The target was POP5, a protein subunit of ribonucleases P and MRP, from Acanthomorphata.

Target sequence: MVRVKSRYLLCEVNVTDRNQLLQLDDRAVSASVKDVVQRMYGDYGAALCSFGFSVKYVNAVSGIVFLRFPKKCYKRLWSALPFITSIEARGKKIQCFLNCIYVGGTIRTCQKFLIRYNAHQLRRMLPKCKSEEEKHKVQQAILDCCLTARTDESEDPLESEED

Starting minibinder sequence: HHFKNYFIEFFPEDYDEEAEELYNKFLEALDEEDLKKMDEALKELLEYKERTGKSSLMMAIMILNMIRQIVQFKLAQ

In silico complex, binder last:
């Protein structure tokens, strides 16, 4: 059976009050995407969401949502995302909008982007450090995380079995 | 790695026992490599930060979240 190919989108959830991000979960985001796709494309959109759409996770710290779309229709599904103006979660309506910051062909490349994205956000906060000692410790933590992400790719291939 | 010492080194001694308990909850989740428990601990730390107004905690939370992303990267594939 031919494997269904996917595209992965990383989107920022932009909210006025960051406390509202604590309310988000996979179900709320999934329902909101399905709703706007249905509104925009009708039963055709509902069919598109029935196969190959999923929310991989929602990160309350960064406000990032990780979406999987079928490769064949991801641009149509992506085009509906700007029409999300609120997400209903835990009985509350969260006013927000989504901004897609990365599109990847694999989960691994998206996760590597997320590590670099988080490192970039931390670097922007470095001037707010209370001391040079704190700044150095944060810089070292960033470096360690980024190197960990890179070393996994640089270890292949092994000459004995795999090319 | 030295990940488990970040909270102590980034949080001044004037942060209370509640912040320390939430950090230890994250460390326990990290030892278990349980992403769901890590996310719960991070949400509790965010709630604590918002309730107490300790904005300096945000940087530590972001570092813990970056560690969480590294664990996910290593486990998910």
């Amino acid at each position: 059976m031919v494997r269904v190919k996917s595209r992965y989108l990383l989107c920022e959830v932009n909210v006025t009050d960051r406390n509202q991000l604590l309310q988000l979960d996979d179900r709320a985001v999934s329902a909101s995407v399905k709703d706007v796709v249905q509104r925009m494309y009708g039963d055709y959109g509902a069919a598109l969401c029935s196969f190959g759409f999923s929310v991989k996770y929602v990160n309350a710290v960064s406000g990032i949502v990780f979406l999987r779309f079928p490769k064949k229709c991801y641009k149509r599904l992506w085009s509906a995302l700007p029409f999300i103006t609120s997400i209903e979660a835990r009985g509350k309506k969260i006013q927000c909008f989504l901004n897609c910051i990365y599109v990847g062909g694999t989960i691994r490349t998206c996760q590597k982007f997320l590590i670099r994205y988080n490192a970039h956000q931390l670097r922007r906060m470095l001037p707010k450090c209370k001391s040079e000692e704190e700044k150095h410790k944060v810089q070292q933590a960033i470096l360690d995380c980024c190197l960990t992400a890179r070393t996994d790719e640089s270890e292949d291939p092994l000459e004995s079995e795999e090319d | 790695h030295h990940f488990k010492n970040y909270f102590i080194e980034f949080f001044p001694e004037d942060y209370d026992e509640e912040a320390e308990e939430l950090y230890n909850k994250f460390l326990e989740a990290l030892d278990e490599e349980d992403l769901k428990k890590m996310d719960e601990a991070l949400k509790e730390l965010l709630e604590y930060k918002e309730r107490t107004g300790k904005s300096s905690l945000m940087m530590a939370i972001m570092i813990l979240n970056m560690i969480r992303q590294i664990v996910q990267f290593k486990l998910a594939q």

All structures and binding outcomes described here were predicted by computation, and none was measured.

The first variant swapped Met62 to Glu in the binder's fourth helix, where the methionine lay against the target's Gln121, Leu122 and Met125. The prediction was severely impaired binding. The variant could not be placed on the target with any confidence, probably because a charged carboxylate is costly to bury against leucine and methionine. The starting design was kept.

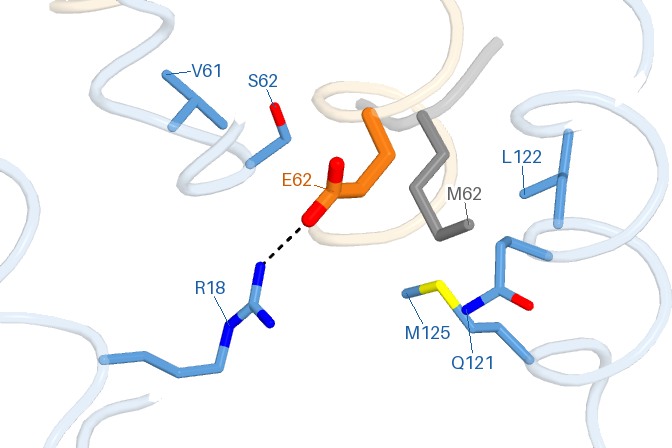
Met62 to Glu near the target's Gln121, Leu122 and Met125, with the old side chain in gray, the new one in orange and target residues in blue. Each close-up shows one of several predicted models, with close polar atoms joined by dashes; only those that persist from model to model count as bonds in the text.

Further along that helix, the binder's Arg68, which only grazed the target's Tyr57, was swapped to Ile. There was reason to expect weaker binding. The isoleucine found no stable partner, and despite new contacts elsewhere, the binder's Leu46 and Ile61 lost the target's Ala60 and Val61, respectively. Arginine's reach toward the tyrosine may have helped seat the helix, and it was retained.

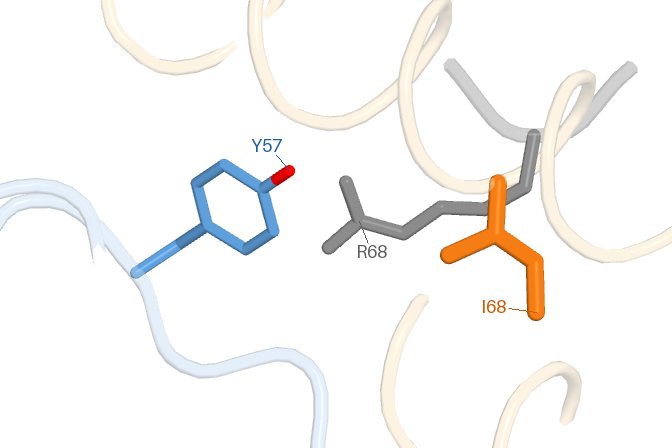
Arg68 to Ile, shown with the target's Tyr57.

Next came Met59 to Ile, at a fourth-helix position that touched the target's Met125, Cys129 and Val138. Given this swap, the binder was predicted to bind better. Isoleucine kept Met125 and Val138 but gave up Cys129, and the binder's Ile63 also left Val138. The gain thus came without added contacts, perhaps because a compact, branched side chain has less freedom to lose on binding than methionine. This became the best design so far.

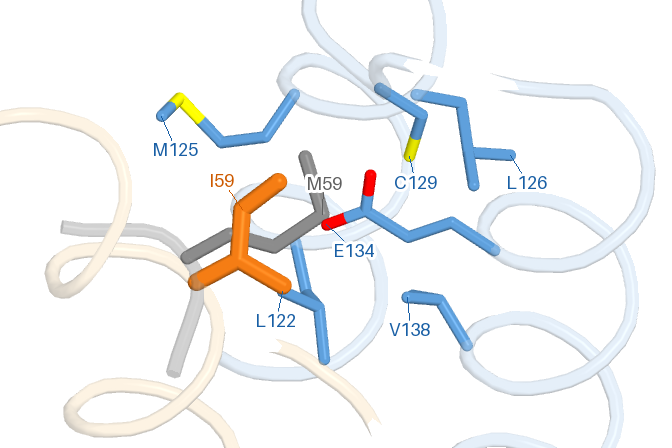
Met59 to Ile among the target's Met125, Cys129 and Val138.

On that background, Gln72 to Ala shortened a fourth-helix side chain that rested on the target's Tyr57. Once it was introduced, the modelled interaction strengthened. Alanine only brushed the target's Gln111, but the binder's Arg68 now settled against Tyr57, while its Gln69 and Lys43 formed hydrogen bonds to the backbone of the target's Gln111 and Leu22, respectively. Removing bulk probably let the binder sit more snugly. Ala72 was carried forward with Ile59.

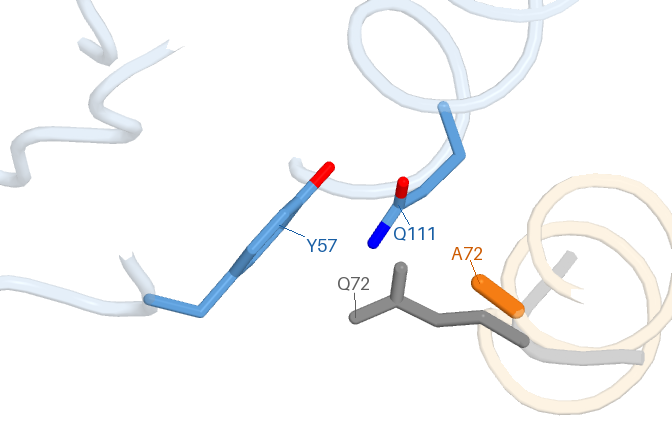
Gln72 to Ala beside the target's Tyr57 and Gln111.

The binder's Arg68, now lying on the target's Tyr57, was then swapped to Glu. Built from the best design so far, this variant was predicted to be by far the weaker binder. It adopted a different pose, with the glutamate against the target's Met125. A long, positive side chain can lie favorably across an aromatic ring, which may explain why neither isoleucine nor glutamate could replace it. Arg68 stayed.

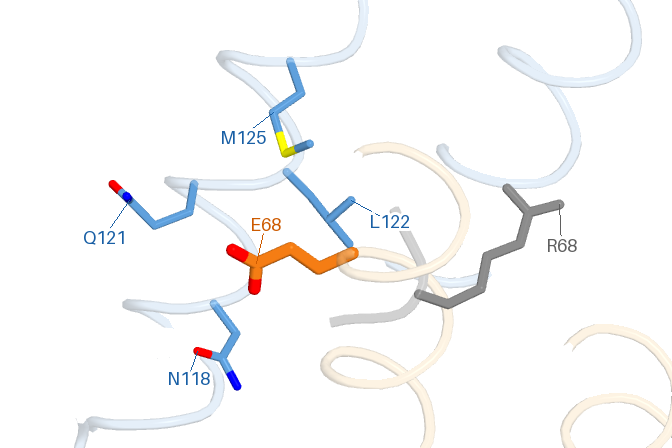
Arg68 to Glu near the target's Gln121, Leu122 and Met125, with the old binder laid onto the new pose.

Ile70 to Met altered a fourth-helix residue that sat against the target's Cys145. The calculation pointed to greatly impaired binding. Methionine kept Cys145 and also reached the target's Thr148, but the binder's Lys43 and Gln69 lost their hydrogen bonds to the target's backbone. The longer side chain may have nudged the binder out of position, at a cost its extra contact could not repay. The swap was dropped.

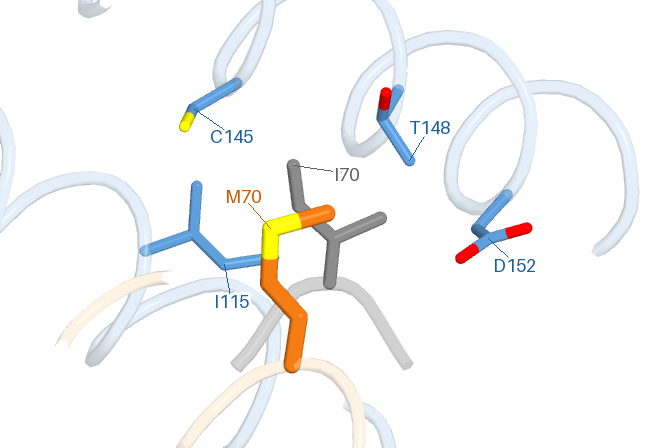
Ile70 to Met, shown with the target's Cys145 and Thr148.

Near the end of the same helix, Lys74 to Asn changed a binder residue that by then had no lasting contact with the target. Binding was expected to be neither stronger nor weaker. Asparagine skimmed the target's Ala149, which the binder's Phe73 no longer touched, and a few contacts appeared elsewhere. These shifts apparently balanced out, and Lys74 remained.

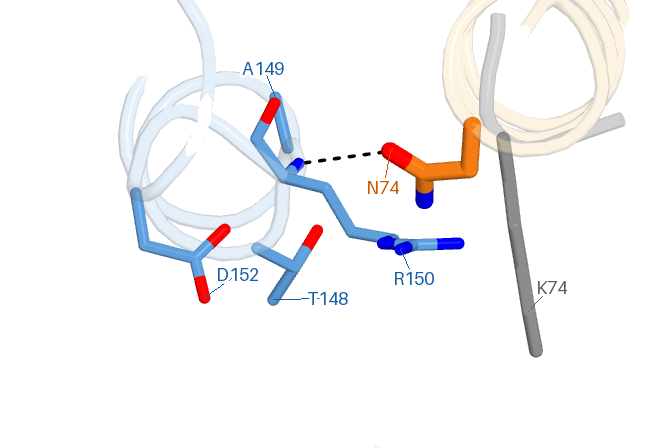
Lys74 to Asn near the target's Thr148 and Ala149.

Ser56 to Asn was tried at the other end of that helix, where the serine just reached the target's Lys130. With this swap, the binder was predicted to bind much as before. Asparagine touched Lys130 just as lightly, suggesting that either small polar residue suited this edge of the interface. The serine was kept.

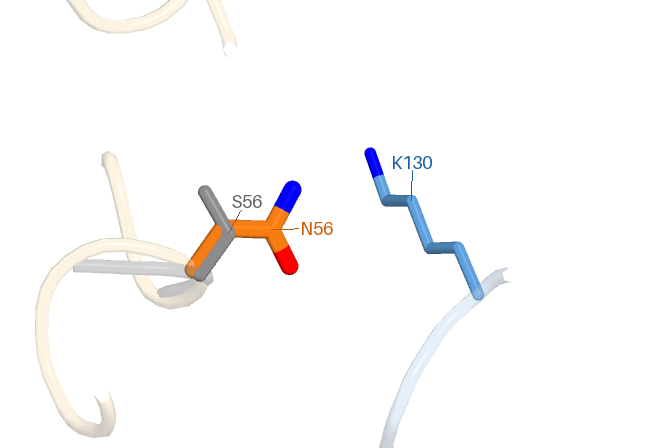
Ser56 to Asn beside the target's Lys130.

In a binder loop, Phe11 to Asn replaced a ring that made glancing contact with the target's Glu134. After the swap, the computed interaction persisted essentially unaltered. Asparagine had no consistent target partner, so the ring had probably contributed little despite its size. The best design so far was unchanged.

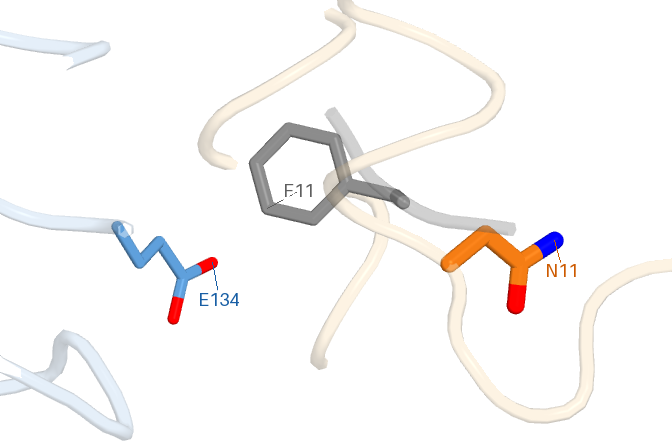
Phe11 to Asn, shown with the target's Glu134.

In the binder's third helix, Lys43 lay against the target's Leu22 and hydrogen-bonded to its backbone. The Lys43 to Tyr variant was predicted to be neither stronger nor weaker than the best design so far. Tyrosine reproduced both interactions, although the binder's Leu42 lost the target's Val61. A long side chain with a hydrogen-bond donor seemed sufficient here, charged or not. Lys43 was retained.

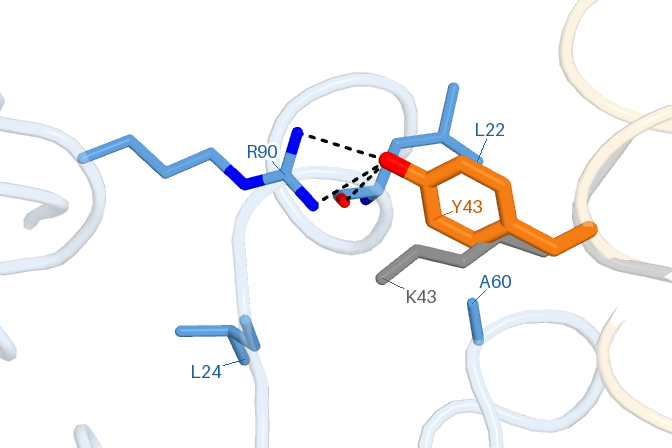
Lys43 to Tyr near the target's Leu22, Ala60 and Arg90.

Leu45 to Met, also in the third helix, involved a residue with no regular target contact. The forecast was roughly unaltered binding. Methionine likewise stayed clear of the target, which probably explains the result, although the binder's Met66 picked up the target's Leu122. The swap was not adopted.

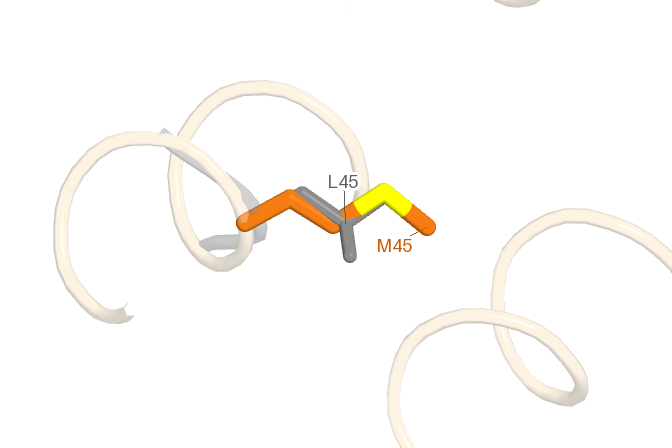
Leu45 to Met, with no target residue close enough to be drawn.

Glu50 to Arg reversed the charge of a third-helix residue that touched and hydrogen-bonded to the target's Asn19. There was reason to expect about the same binding. Arginine still touched Asn19 but lost the bond, and the binder's Lys43 and Glu47 came away from the target's Leu22. A new hydrogen bond from the backbone of the binder's Ala76 to the target's Arg108 may have compensated. Glu50 stayed.

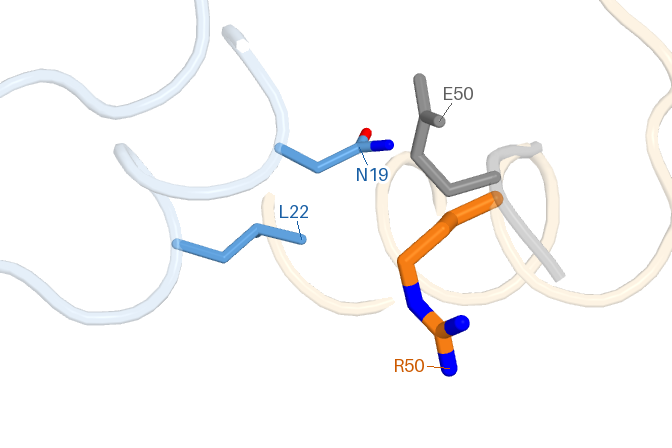
Glu50 to Arg beside the target's Asn19 and Leu22.

In the binder's first helix, Tyr6, which leaned on the target's Ala141, was swapped to Met. So modified, the binder was expected to bind no differently. Methionine covered Ala141 too, while the binder's Phe3 gained the target's Thr148 and its Ile63 lost the target's Leu122. Nonpolar surface seemed to matter more here than the ring itself. Tyr6 was kept.

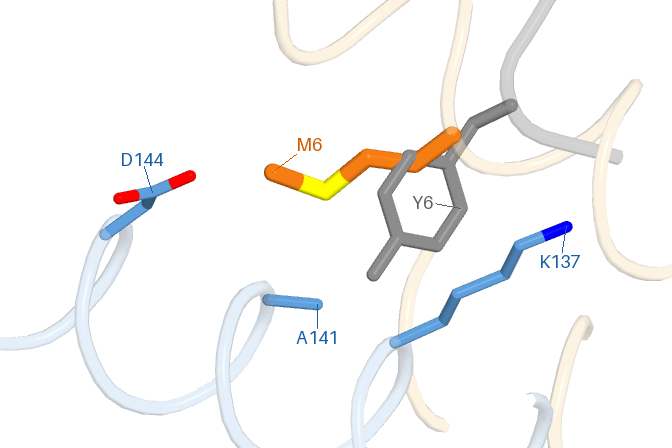
Tyr6 to Met near the target's Lys137, Ala141 and Asp144.

Ile59 to Val trimmed the binder side chain resting on the target's Met125 and Val138. Once it was introduced, the predicted interaction held about steady. Valine preserved both contacts, supporting the idea that this spot suited a short, branched hydrophobic residue more than a flexible methionine. With no clear gain, Ile59 remained.

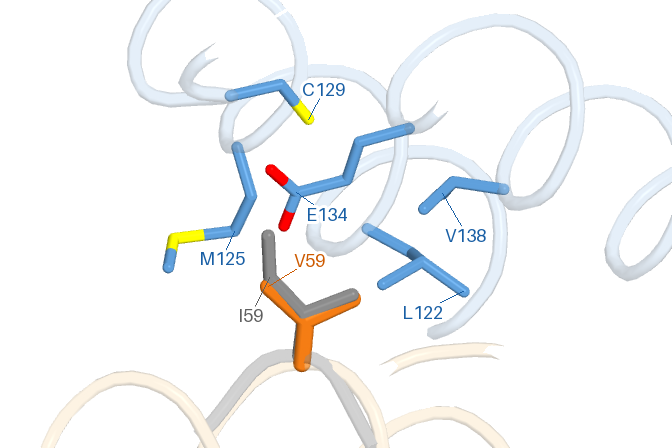
Ile59 to Val, shown with the target's Met125 and Val138.

Glu13 to Lys reversed a charge in a binder loop that made no persistent target contact. This variant was computed to bind about as well as the best design so far. Lysine found no partner either, so the charge was probably too remote to matter. The swap was set aside.

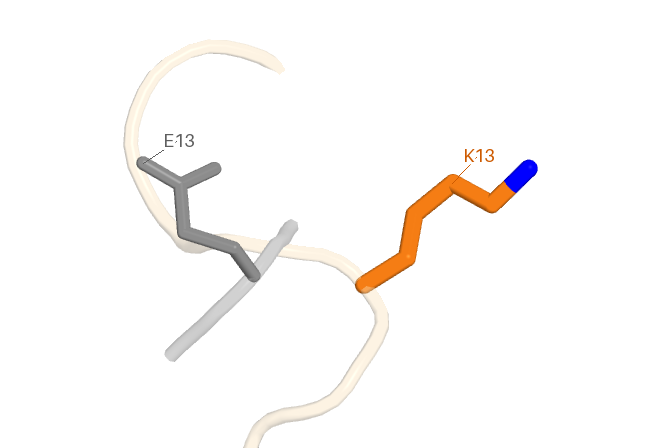
Glu13 to Lys, with the old binder laid onto the new pose and no target residue near enough to be drawn.

Ala72 to Lys lengthened the binder residue that brushed the target's Gln111. The prediction was sharply impaired binding. Lysine pressed against Gln111, but the binder's Gln69 lost its hydrogen bond to that residue's backbone, and its Ala76 left the target's Arg108. As with the original glutamine, a long side chain here seemed to hold the helix away from its best fit. Ala72 was retained.

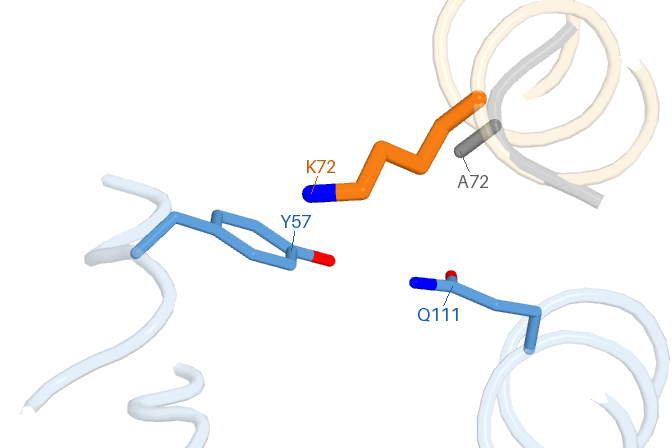
Ala72 to Lys beside the target's Tyr57 and Gln111.

The best design overall carried Met59 to Ile and Gln72 to Ala. It had a confidently modelled interface and was predicted to bind far better than the starting design.

Final sequence: HHFKNYFIEFFPEDYDEEAEELYNKFLEALDEEDLKKMDEALKELLEYKERTGKSSLMIAIMILNMIRQIVAFKLAQ

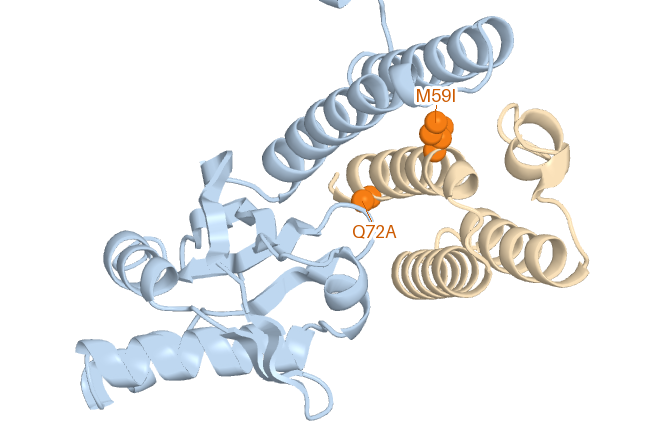
The whole final complex, with the target in pale blue, the binder in pale orange and the side chains that differ from the start as orange spheres.

The predictions favored a binder whose fourth helix laid closely fitting hydrophobic side chains along the target's helices. That meant Ile or Val at binder position 59 against the target's Met125 and Val138, Met at 62 against its Leu122 and Met125, and Ile at 70 against its Cys145. The binder's Met66 and Phe73 extended this surface, though neither was varied.

Beside that strip, the predictions favored Arg at binder position 68, on the target's Tyr57, and a small residue at 72, which apparently let the binder's Gln69 bond to the backbone of the target's Gln111. The binder's Asn65 bonded to the target's Asn59, and its third helix covered the target's Leu22, Ala60 and Val61. Binder positions 6, 43 and 50 tolerated the alternatives tried, as did the peripheral positions 11, 13, 45, 56 and 74.

The changes to avoid, according to the predictions, were a negative charge at binder position 62, loss of the arginine at 68, and long side chains at 70 or 72, where added contact came at the expense of hydrogen bonds to the target's backbone.